Mutations in a Nanobody Facing a Ribbon-Helix-Helix Domain Protein

The target is a ribbon-helix-helix domain-containing protein from Arenibaculum sp., and the binder is a nanobody whose residues are numbered sequentially along the chain shown.

Target sequence: MTDPAREDGVRMPRSANPQSQVTRTVVVRGHRTSIRMESVFWHLIESISTTEGLGVDDLLSEIDARRGQLTLTAAVRVFAVTYFKDAPPPR

Starting nanobody sequence, the first current lead: QVQLVESGGGLVQPGGRLRLSCAASGFKFDNAWMQWYRQSPGTERELVAAIIVPADITDYGDSVKGRFTISRDNAKTTVYLEMNSLKPEDTATYYCSAWRRLKDYWGRGTQVTVSS

A model of the two together, with the target as the first chain:
């Protein structure tokens, strides 16, 4: 014996609880860092990354370079919201 | 087609004031990260001020903080830079830029000269 008893899958994300805080290790402008923010914004960032053909680290680097006095997480949230506000209508 | 056209530059004495305008066309103005940069000959371009539209979150370079104010008018699709207490070291070509959907757009610049 063996494996300890675990509650595998007990806190199943329910199709991504959009308020769940998620930490990812990323490379931002050449520096490894950890970013914690709501899962909905990670999903939005991944969607932008796919649409634009720009990797997540590079996208975060572009945002970080222009964030000014905002924290990186605040800048990411603002960027993601404004990006999708401007998205073309679906077909 | 995106266009940014700066105006309002000129010659002014130290301690004076100017207001630069950046008229934007060719994109939805209510959804862009707008910036003013400046550059003197032989130097690197430096960020002067930024405004994130529509949230109106502003930021300023250290050398201009407290003297310059960035603002916007959505109806006129225009960004302004109010420059007060001008100094000779503020002499530069001032450029408007927009960052929207991961693309940078630049105006041609307007000259500001501060001298006695």
């Amino acid at each position: 014996m063996t494996d300890p008893a675990r509650e595998d899958g007990v806190r199943m994300p329910r199709s991504a609880n959009p308020q769940s805080q998620v930490t990812r290790t990323v490379v931002v402008r050449g520096h490894r860092t950890s970013i914690r923010m709501e899962s909905v914004f990670w999903h939005l960032i991944e969607s932008i990354s796919t649409t634009e053909g720009l990797g997540v680290d590079d996208l975060l680097s572009e945002i970080d370079a222009r964030r000014g006095q905002l924290t990186l997480t605040a800048a990411v949230r603002v960027f993601a919201v404004t990006y999708f506000k401007d998205a073309p209508p679906p077909r | 087609q995106v266009q940014l056209v700066e105006s309002g530059g000129g010659l002014v004495q130290p301690g004076g004031r100017l207001r630069l305008s950046c008229a934007a066309s060719g994109f939805k103005f209510d959804n862009a990260w707008m910036q003013w940069y400046r550059q003197s000959p032989g130097t690197e371009r430096e960020l002067v001020a930024a405004i994130i539209v529509p949230a109106d979150i502003t930021d300023y370079g250290d050398s201009v903080k407290g003297r310059f104010t960035i603002s916007r008018d959505n109806a006129k699709t225009t960004v302004y830079l109010e420059m007060n207490s001008l100094k000779p070291e503020d002499t530069a070509t001032y450029y408007c830029s927009a960052w929207r959907r991961l693309k940078d757009y630049w105006g041609r610049g307007t000259q500001v000269t501060v001298s006695s």

Every structure described here, and every stated effect on binding, comes from computational prediction and not from a laboratory measurement.

The first variant carries tryptophan in place of Leu102, in the third CDR loop. It is predicted to diminish binding by a wide margin, so the starting design remains the current lead. There, Leu102 lies against the target's Glu52, Leu59 and Phe79, a largely hydrophobic contact. With Trp102 the model no longer places the loop with confidence, so no replacement contacts can be read from it. A likely reason is size: tryptophan is much bulkier than leucine and may not fit in the same space.

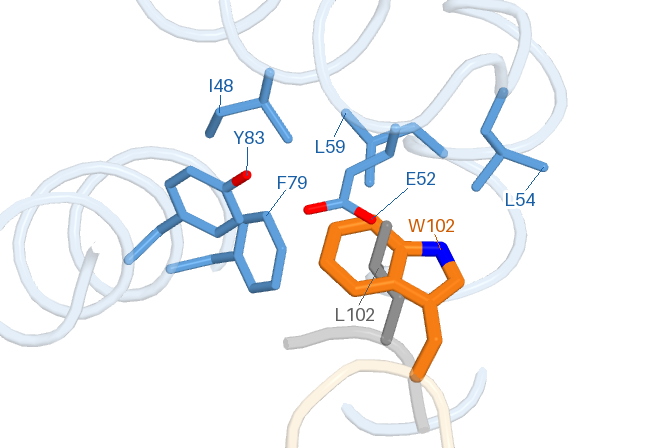
Leucine (gray) and tryptophan (orange) at binder position 102, with the target's Ile48, Glu52, Leu54, Leu59, Phe79 and Tyr83 in blue. Throughout, dashed lines are the polar contacts of just the one model drawn; only those that persist from model to model count as bonds in the text.

The next variant has threonine in place of Arg101, one residue earlier in the same loop. It ranks lower than the current lead and is not carried forward. Arg101 hydrogen-bonds to the target's Tyr83 and also rests against it. Thr101 keeps no steady contact with the target at all. Threonine is polar but much shorter than arginine, so it probably cannot reach what the longer side chain reaches.

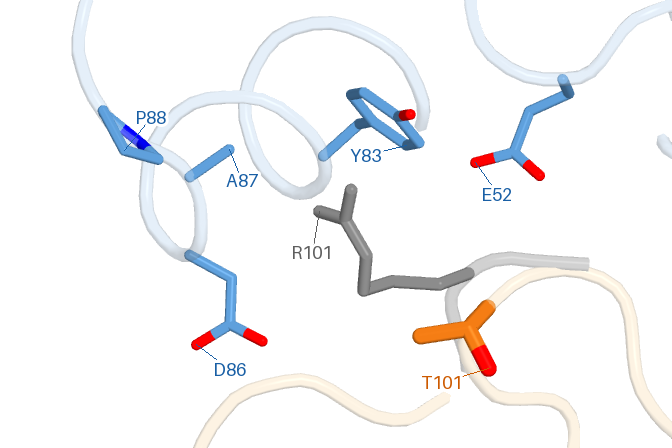
Arginine and threonine at binder position 101, near the target's Glu52, Tyr83, Asp86, Ala87 and Pro88.

In the second CDR loop, another variant places glycine in place of Asp59. The calculation ranks it about level with the current lead, which stays as it is. Asp59 sits against the target's Gly68, whereas Gly59 makes only slight contact with Gly68 and Gln69. Glycine has no side chain beyond a hydrogen, so the aspartate side chain seems to add little to predicted binding here.

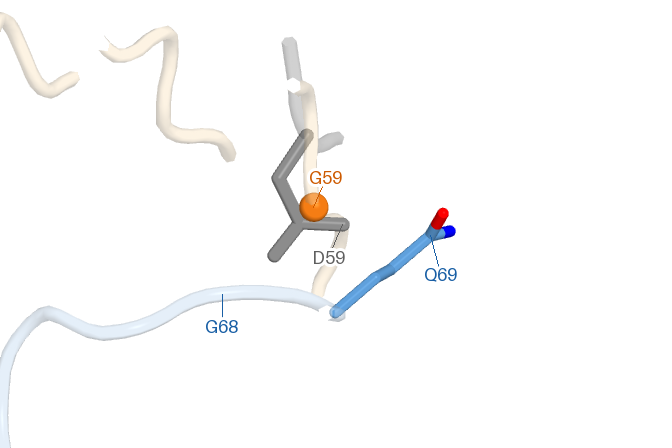
Aspartate and glycine at binder position 59, beside the target's Gly68 and Gln69.

Back in the third CDR loop, a variant carries leucine in place of Trp99. It is strongly disfavored by the calculation, and the current lead does not change. Trp99 covers a broad patch of the target made up of Glu62, Ile63, Arg66 and Phe79. With Leu99, the model offers no reliable placement for the residue. Leucine is hydrophobic too, so greasiness alone appears insufficient; the inference is that this patch needs the larger, aromatic surface of tryptophan.

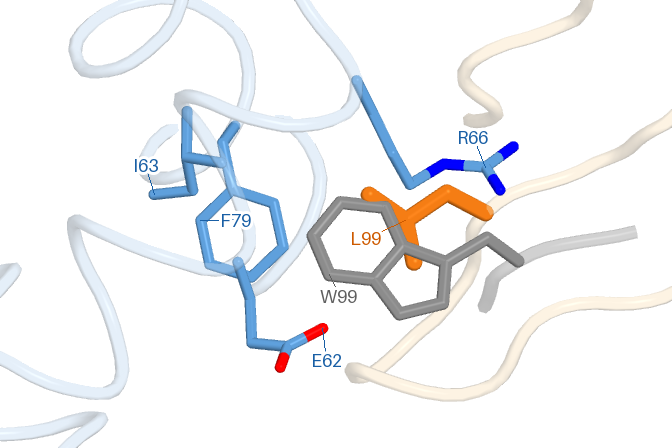
Tryptophan and leucine at binder position 99, with the target's Glu62, Ile63, Arg66 and Phe79.

The mutation in the following variant is isoleucine in place of Thr58, in the second CDR loop. Its predicted binding is essentially unchanged, and the current lead is kept. In that lead, the backbone of Thr58, not its side chain, hydrogen-bonds to the target's Gln69. Ile58 loses this bond and only grazes Gln69. Since the ranking hardly moves, neither the hydrogen bond nor the polar side chain appears to matter much at this edge of the interface.

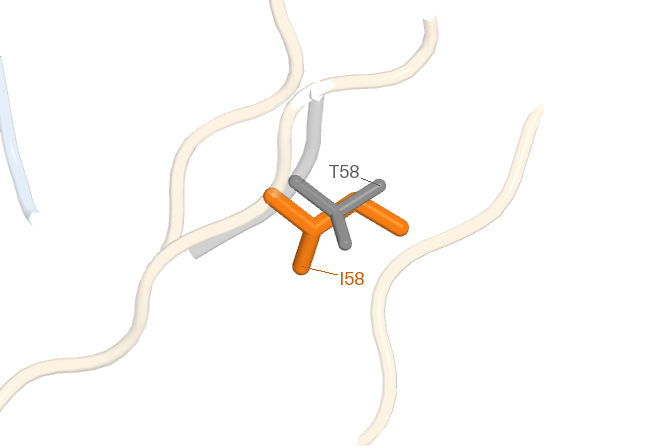
Threonine and isoleucine at binder position 58, where no target residue is close enough to be drawn.

Position 99 is mutated again, this time to arginine in place of Trp99. This variant falls far below the current lead and is set aside. The contacts at stake are the same as before: tryptophan against the target's Glu62, Ile63, Arg66 and Phe79. Once more the model gives no dependable position for the new residue. Arginine is long but lacks an aromatic ring, and its positive charge is a doubtful match for a patch containing Arg66. That fits the idea that a large aromatic group is what this position needs.

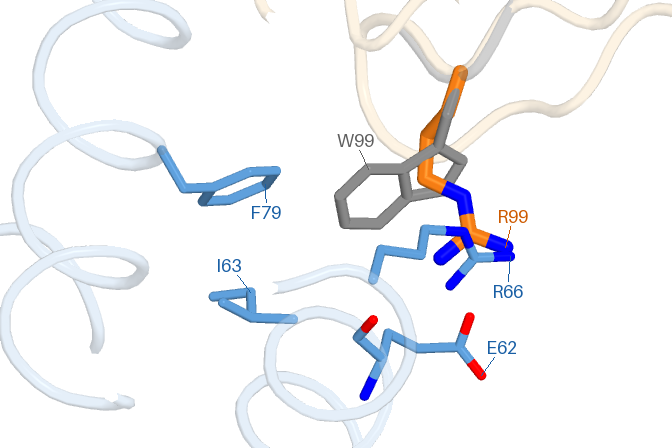
Tryptophan and arginine at binder position 99, the variant laid onto the earlier design's pose, with the target's Glu62, Ile63, Arg66 and Phe79.

Next comes lysine in place of Arg100, also in the third CDR loop. The variant is predicted to bind about as well as the current lead, which is retained. Arg100 forms a salt bridge with the target's Asp86, and Lys100 forms one too. Both side chains are long and positively charged, so the simplest reading is that the swap preserves the interaction that counts at this position.

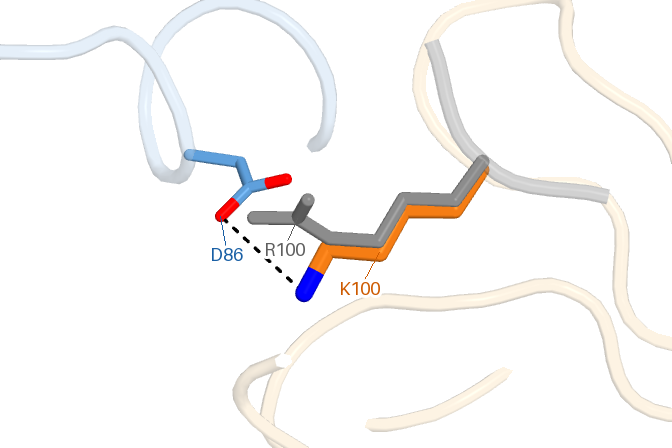
Arginine and lysine at binder position 100, facing the target's Asp86.

In the first CDR loop, a variant has glycine in place of Asn31. It is predicted to boost binding and becomes the current lead. On paper the mutation gives something up: the side chain of Asn31 hydrogen-bonds to the backbone of the target's Thr82 and lies against Thr82 and Asp86, while Gly31 just brushes Thr82. The gains are in its neighbors. The binder's Asp30 now rests against the target's Lys85, and the binder's Trp33 hydrogen-bonds to Thr82. Perhaps the smaller residue leaves these neighbors more room to settle.

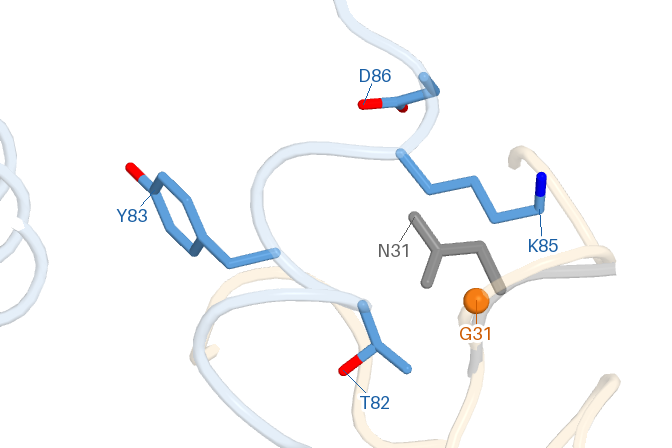
Asparagine and glycine at binder position 31, with the target's Thr82, Tyr83, Lys85 and Asp86.

The variant that follows carries methionine in place of Trp33, in the first CDR loop. It ranks far lower, so the lead with Gly31 stands. In that lead, Trp33 lies against the target's Arg66, Val78 and Phe79 and hydrogen-bonds to Thr82. Met33 has no confidently modelled position. Methionine is hydrophobic but slimmer than tryptophan and has no aromatic ring, so it probably cannot fill the same space.

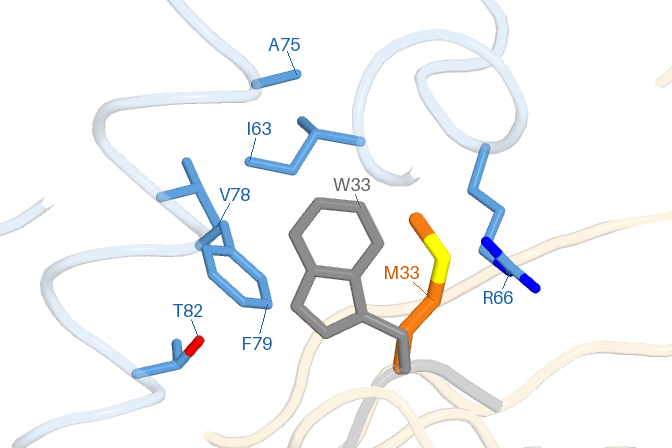
Tryptophan and methionine at binder position 33, with the target's Ile63, Arg66, Ala75, Val78, Phe79 and Thr82.

The same position is then given arginine in place of Trp33. This variant is disfavored by the calculation and does not displace the current lead. Arg33 does find contacts: its side chain hydrogen-bonds to the backbone of the target's Arg66 and lies against that residue. Yet this brings two positive charges close together, which is a plausible reason for the lower rank. Contacts elsewhere also disappear, namely those of the binder's Asp30 and Pro54 with Lys85, and of its Ile52 with Val78.

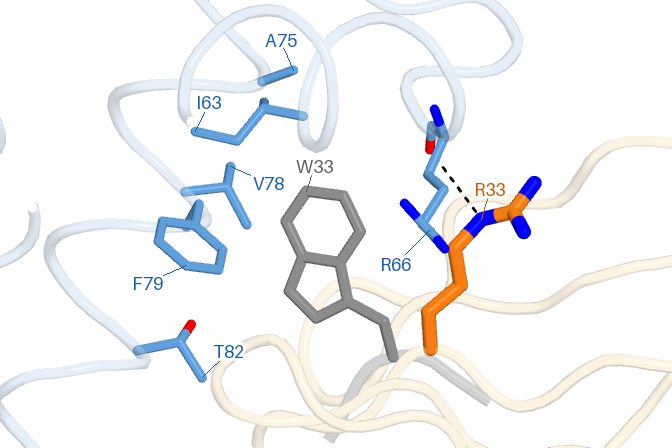
Tryptophan and arginine at binder position 33, with the target's Ile63, Arg66, Ala75, Val78, Phe79 and Thr82.

Another variant tests serine in place of Arg101 in the third CDR loop. A large drop in binding is predicted, and the current lead holds. Here Arg101 uses its side chain to hydrogen-bond to the backbone of the target's Tyr83, lies against Tyr83, and forms a salt bridge with Asp86. Ser101 does no more than skim Glu52, and the binder's Asp30 loses its contact with Lys85. Like threonine before it, serine is short and uncharged, so it likely lacks the reach and the charge that arginine supplies.

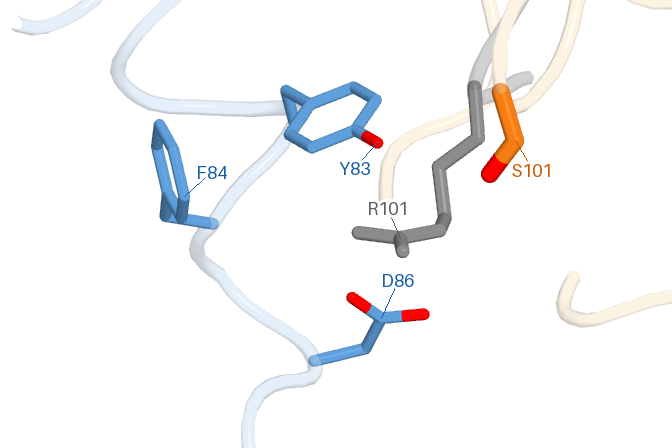
Arginine and serine at binder position 101, with the target's Tyr83, Phe84 and Asp86.

At the start of the first CDR loop, a variant carries threonine in place of Lys28. It is favored by the calculation and becomes the current lead. Both Lys28 and Thr28 rest against the target's Asp86. The one recorded gain lies elsewhere, where the side chain of the binder's Arg100 now hydrogen-bonds to the backbone of Tyr83. Charge alone would have suggested keeping a lysine beside an aspartate, so the contacts do not really explain this improvement.

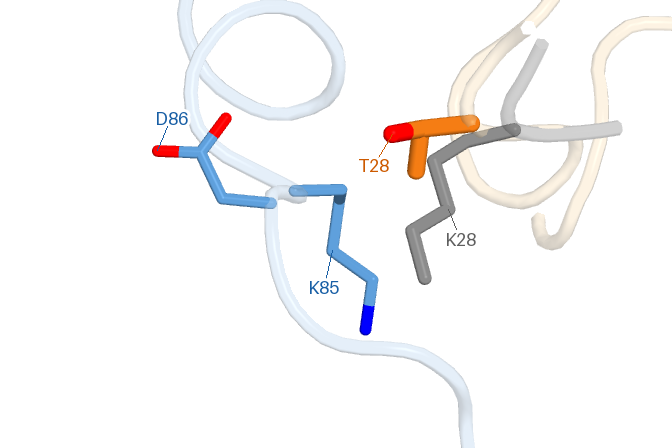
Lysine and threonine at binder position 28, near the target's Lys85 and Asp86.

The second CDR loop is changed next, with phenylalanine in place of Pro54. This variant ranks higher and becomes the current lead. Pro54 touches only the target's Lys85, whereas Phe54 spreads over Val81, Thr82 and Lys85. Nearby, the binder's Trp33 gains contact with Thr82. Arg100 exchanges its hydrogen bonds to the backbone of Thr82 and Tyr83 for a salt bridge with Asp86, and Arg101 hydrogen-bonds to Tyr83. The larger aromatic side chain probably helps by covering more of the target's surface.

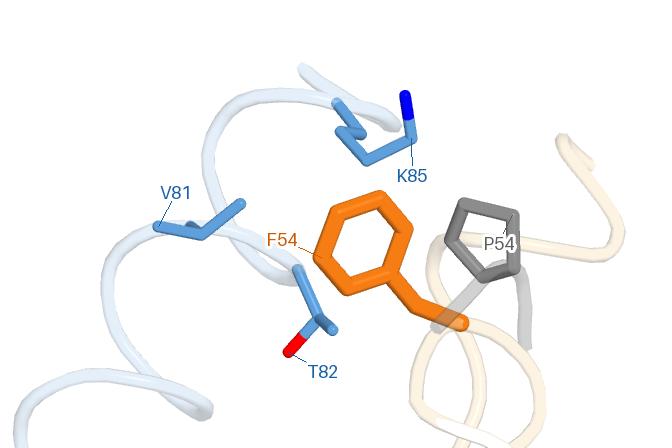
Proline and phenylalanine at binder position 54, with the target's Val81, Thr82 and Lys85.

A further variant returns to the first CDR loop, with asparagine in place of Gly31. Its predicted binding is weaker, and the lead keeps its glycine. Asn31 makes plenty of contacts of its own: it hydrogen-bonds to Lys85, including that residue's backbone, and to Asp86, and it lies against both. At the same time, the binder's Thr28 loses its hydrogen bonds to Asp86 and its packing there. The bulkier asparagine may be crowding its neighbor, so that new contacts come at the cost of old ones.

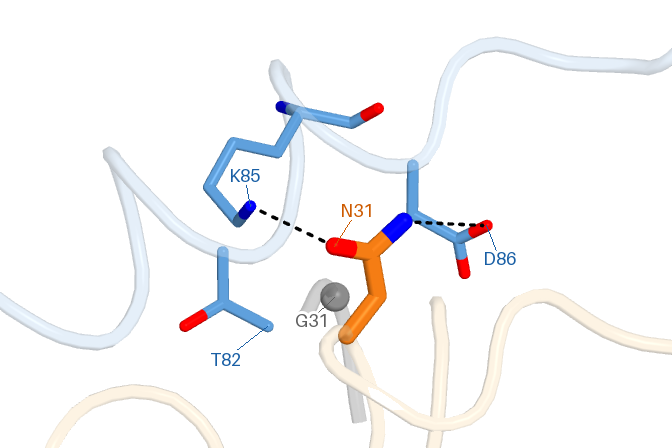
Glycine and asparagine at binder position 31, with the target's Thr82, Lys85 and Asp86.

Three mutations come together in the following variant: histidine in place of Phe27, histidine in place of Thr28, and valine in place of Arg101. The combination ranks far lower, and the current lead is unchanged. Phe27 had only a marginal contact with the target's Asp86, and His27 has no steady one. Thr28 gives up its hydrogen bonds to Asp86, leaving His28 with a passing touch. Arg101 had hydrogen-bonded to Tyr83 and rested against Tyr83, Asp86 and Pro88; Val101 keeps only the packing on Tyr83. Losing arginine's reach and charge probably contributes, but this variant cannot divide the blame among the three.

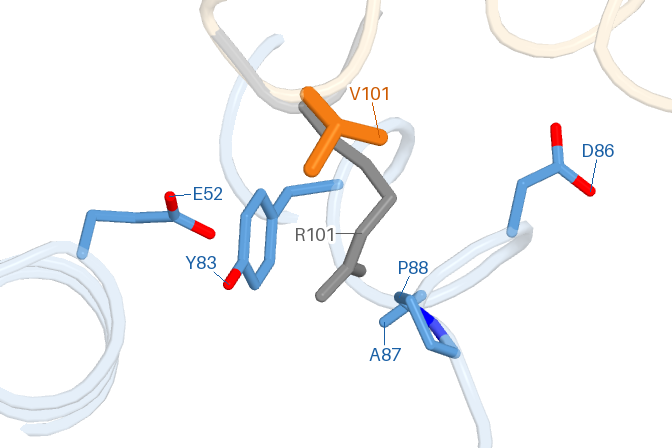
Arginine and valine at binder position 101, with the target's Glu52, Tyr83, Asp86, Ala87 and Pro88.

Another triple variant combines asparagine in place of Gly31, tyrosine in place of Arg100, and glycine in place of Arg101. It too is predicted to diminish binding greatly, and it is not carried forward. Asn31 gains packing on the target's Thr82 and a hydrogen bond to Lys85, but Thr28 again loses its contacts with Asp86. Tyr100 has no steady contact in place of arginine's salt bridge with Asp86, and Gly101 barely meets Glu52. The backbone of Thr58 does gain a hydrogen bond to Gln69. Taking away both arginines removes two positive charges near Asp86, a likely part of the problem, though the separate effects remain unknown.

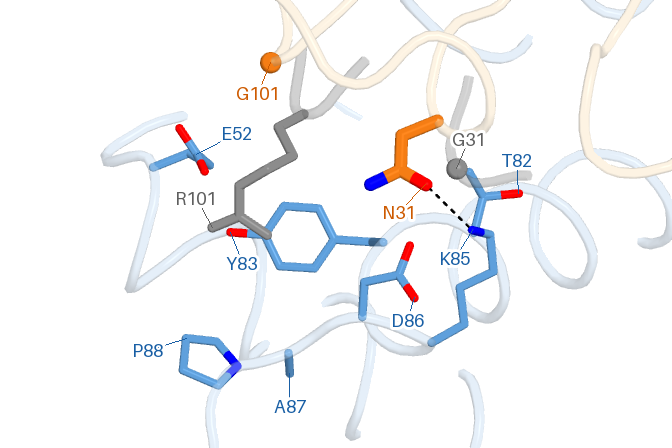
Mutations to glycine at binder position 101 and asparagine at position 31, with the target's Glu52, Thr82, Tyr83, Lys85, Asp86, Ala87 and Pro88.

The next variant also joins three mutations: serine in place of Ile57, tyrosine in place of Arg100, and isoleucine in place of Leu102. It is predicted to boost binding and becomes the current lead. Ser57 still rests against the target's Leu70, as Ile57 did. Tyr100 only just touches Asp86, where arginine had a salt bridge. Ile102 keeps Glu52 and Phe79 but not Leu59. Elsewhere, the binder's Trp33 reaches Ile63 and its Ile52 reaches Arg67, while Thr28 loses its hydrogen bonds to Asp86 and Asp30 now sits near that like-charged residue. These mixed changes do not clearly explain the gain, nor show which mutation earns it.

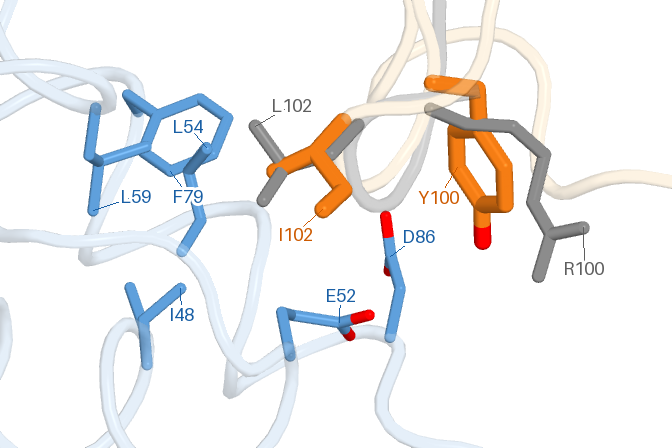
Mutations to isoleucine at binder position 102 and tyrosine at position 100, with the target's Ile48, Glu52, Leu54, Leu59, Phe79 and Asp86.

This last lead is the best design overall, and it is predicted to bind far better than the starting nanobody. It differs from the start at six positions: Thr28, Gly31, Phe54, Ser57, Tyr100 and Ile102.

Best design sequence: QVQLVESGGGLVQPGGRLRLSCAASGFTFDGAWMQWYRQSPGTERELVAAIIVFADSTDYGDSVKGRFTISRDNAKTTVYLEMNSLKPEDTATYYCSAWYRIKDYWGRGTQVTVSS

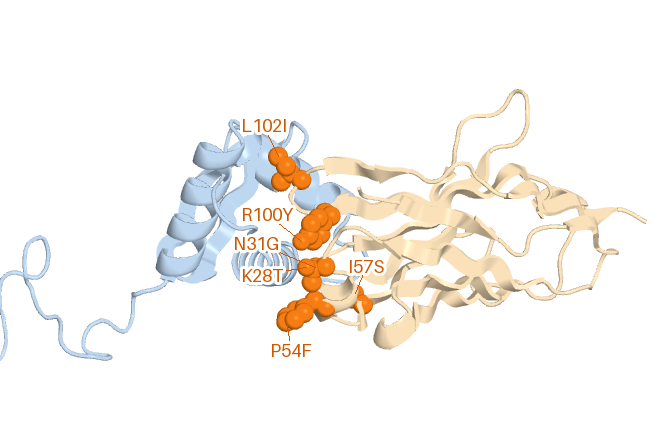
The whole final complex, with the target in pale blue, the binder in pale orange, and the side chains that differ from the start as orange spheres.

What this target wants, as far as the predictions go, is first a pair of large aromatic residues on the binder. Trp99 and Trp33 cover the surface around the target's Ile63, Arg66 and Phe79, and every replacement tried at either position ranks lower, whether hydrophobic or charged. Position 102 favors a mid-sized hydrophobic side chain: tryptophan is heavily disfavored, while isoleucine is accepted as part of a favorable combination. Position 101 favors arginine, which reaches Tyr83; threonine and serine each rank lower on their own, and valine and glycine appear only in poor combinations.

Around the target's Thr82, Lys85 and Asp86, the predictions favor glycine at position 31, threonine at 28 and a broad phenylalanine at 54. Position 100 is more forgiving: lysine matches arginine, and tyrosine appears in both a favorable and an unfavorable combination, so its own effect is unresolved. Single changes at positions 58 and 59 matter little. The binder's Asp104 keeps a salt bridge with Arg66 from start to finish, but no variant tests it. The main things to avoid are shrinking the two tryptophans, placing a positive charge against Arg66, shortening Arg101, and judging a mutation by its own new contacts while overlooking what its neighbors lose.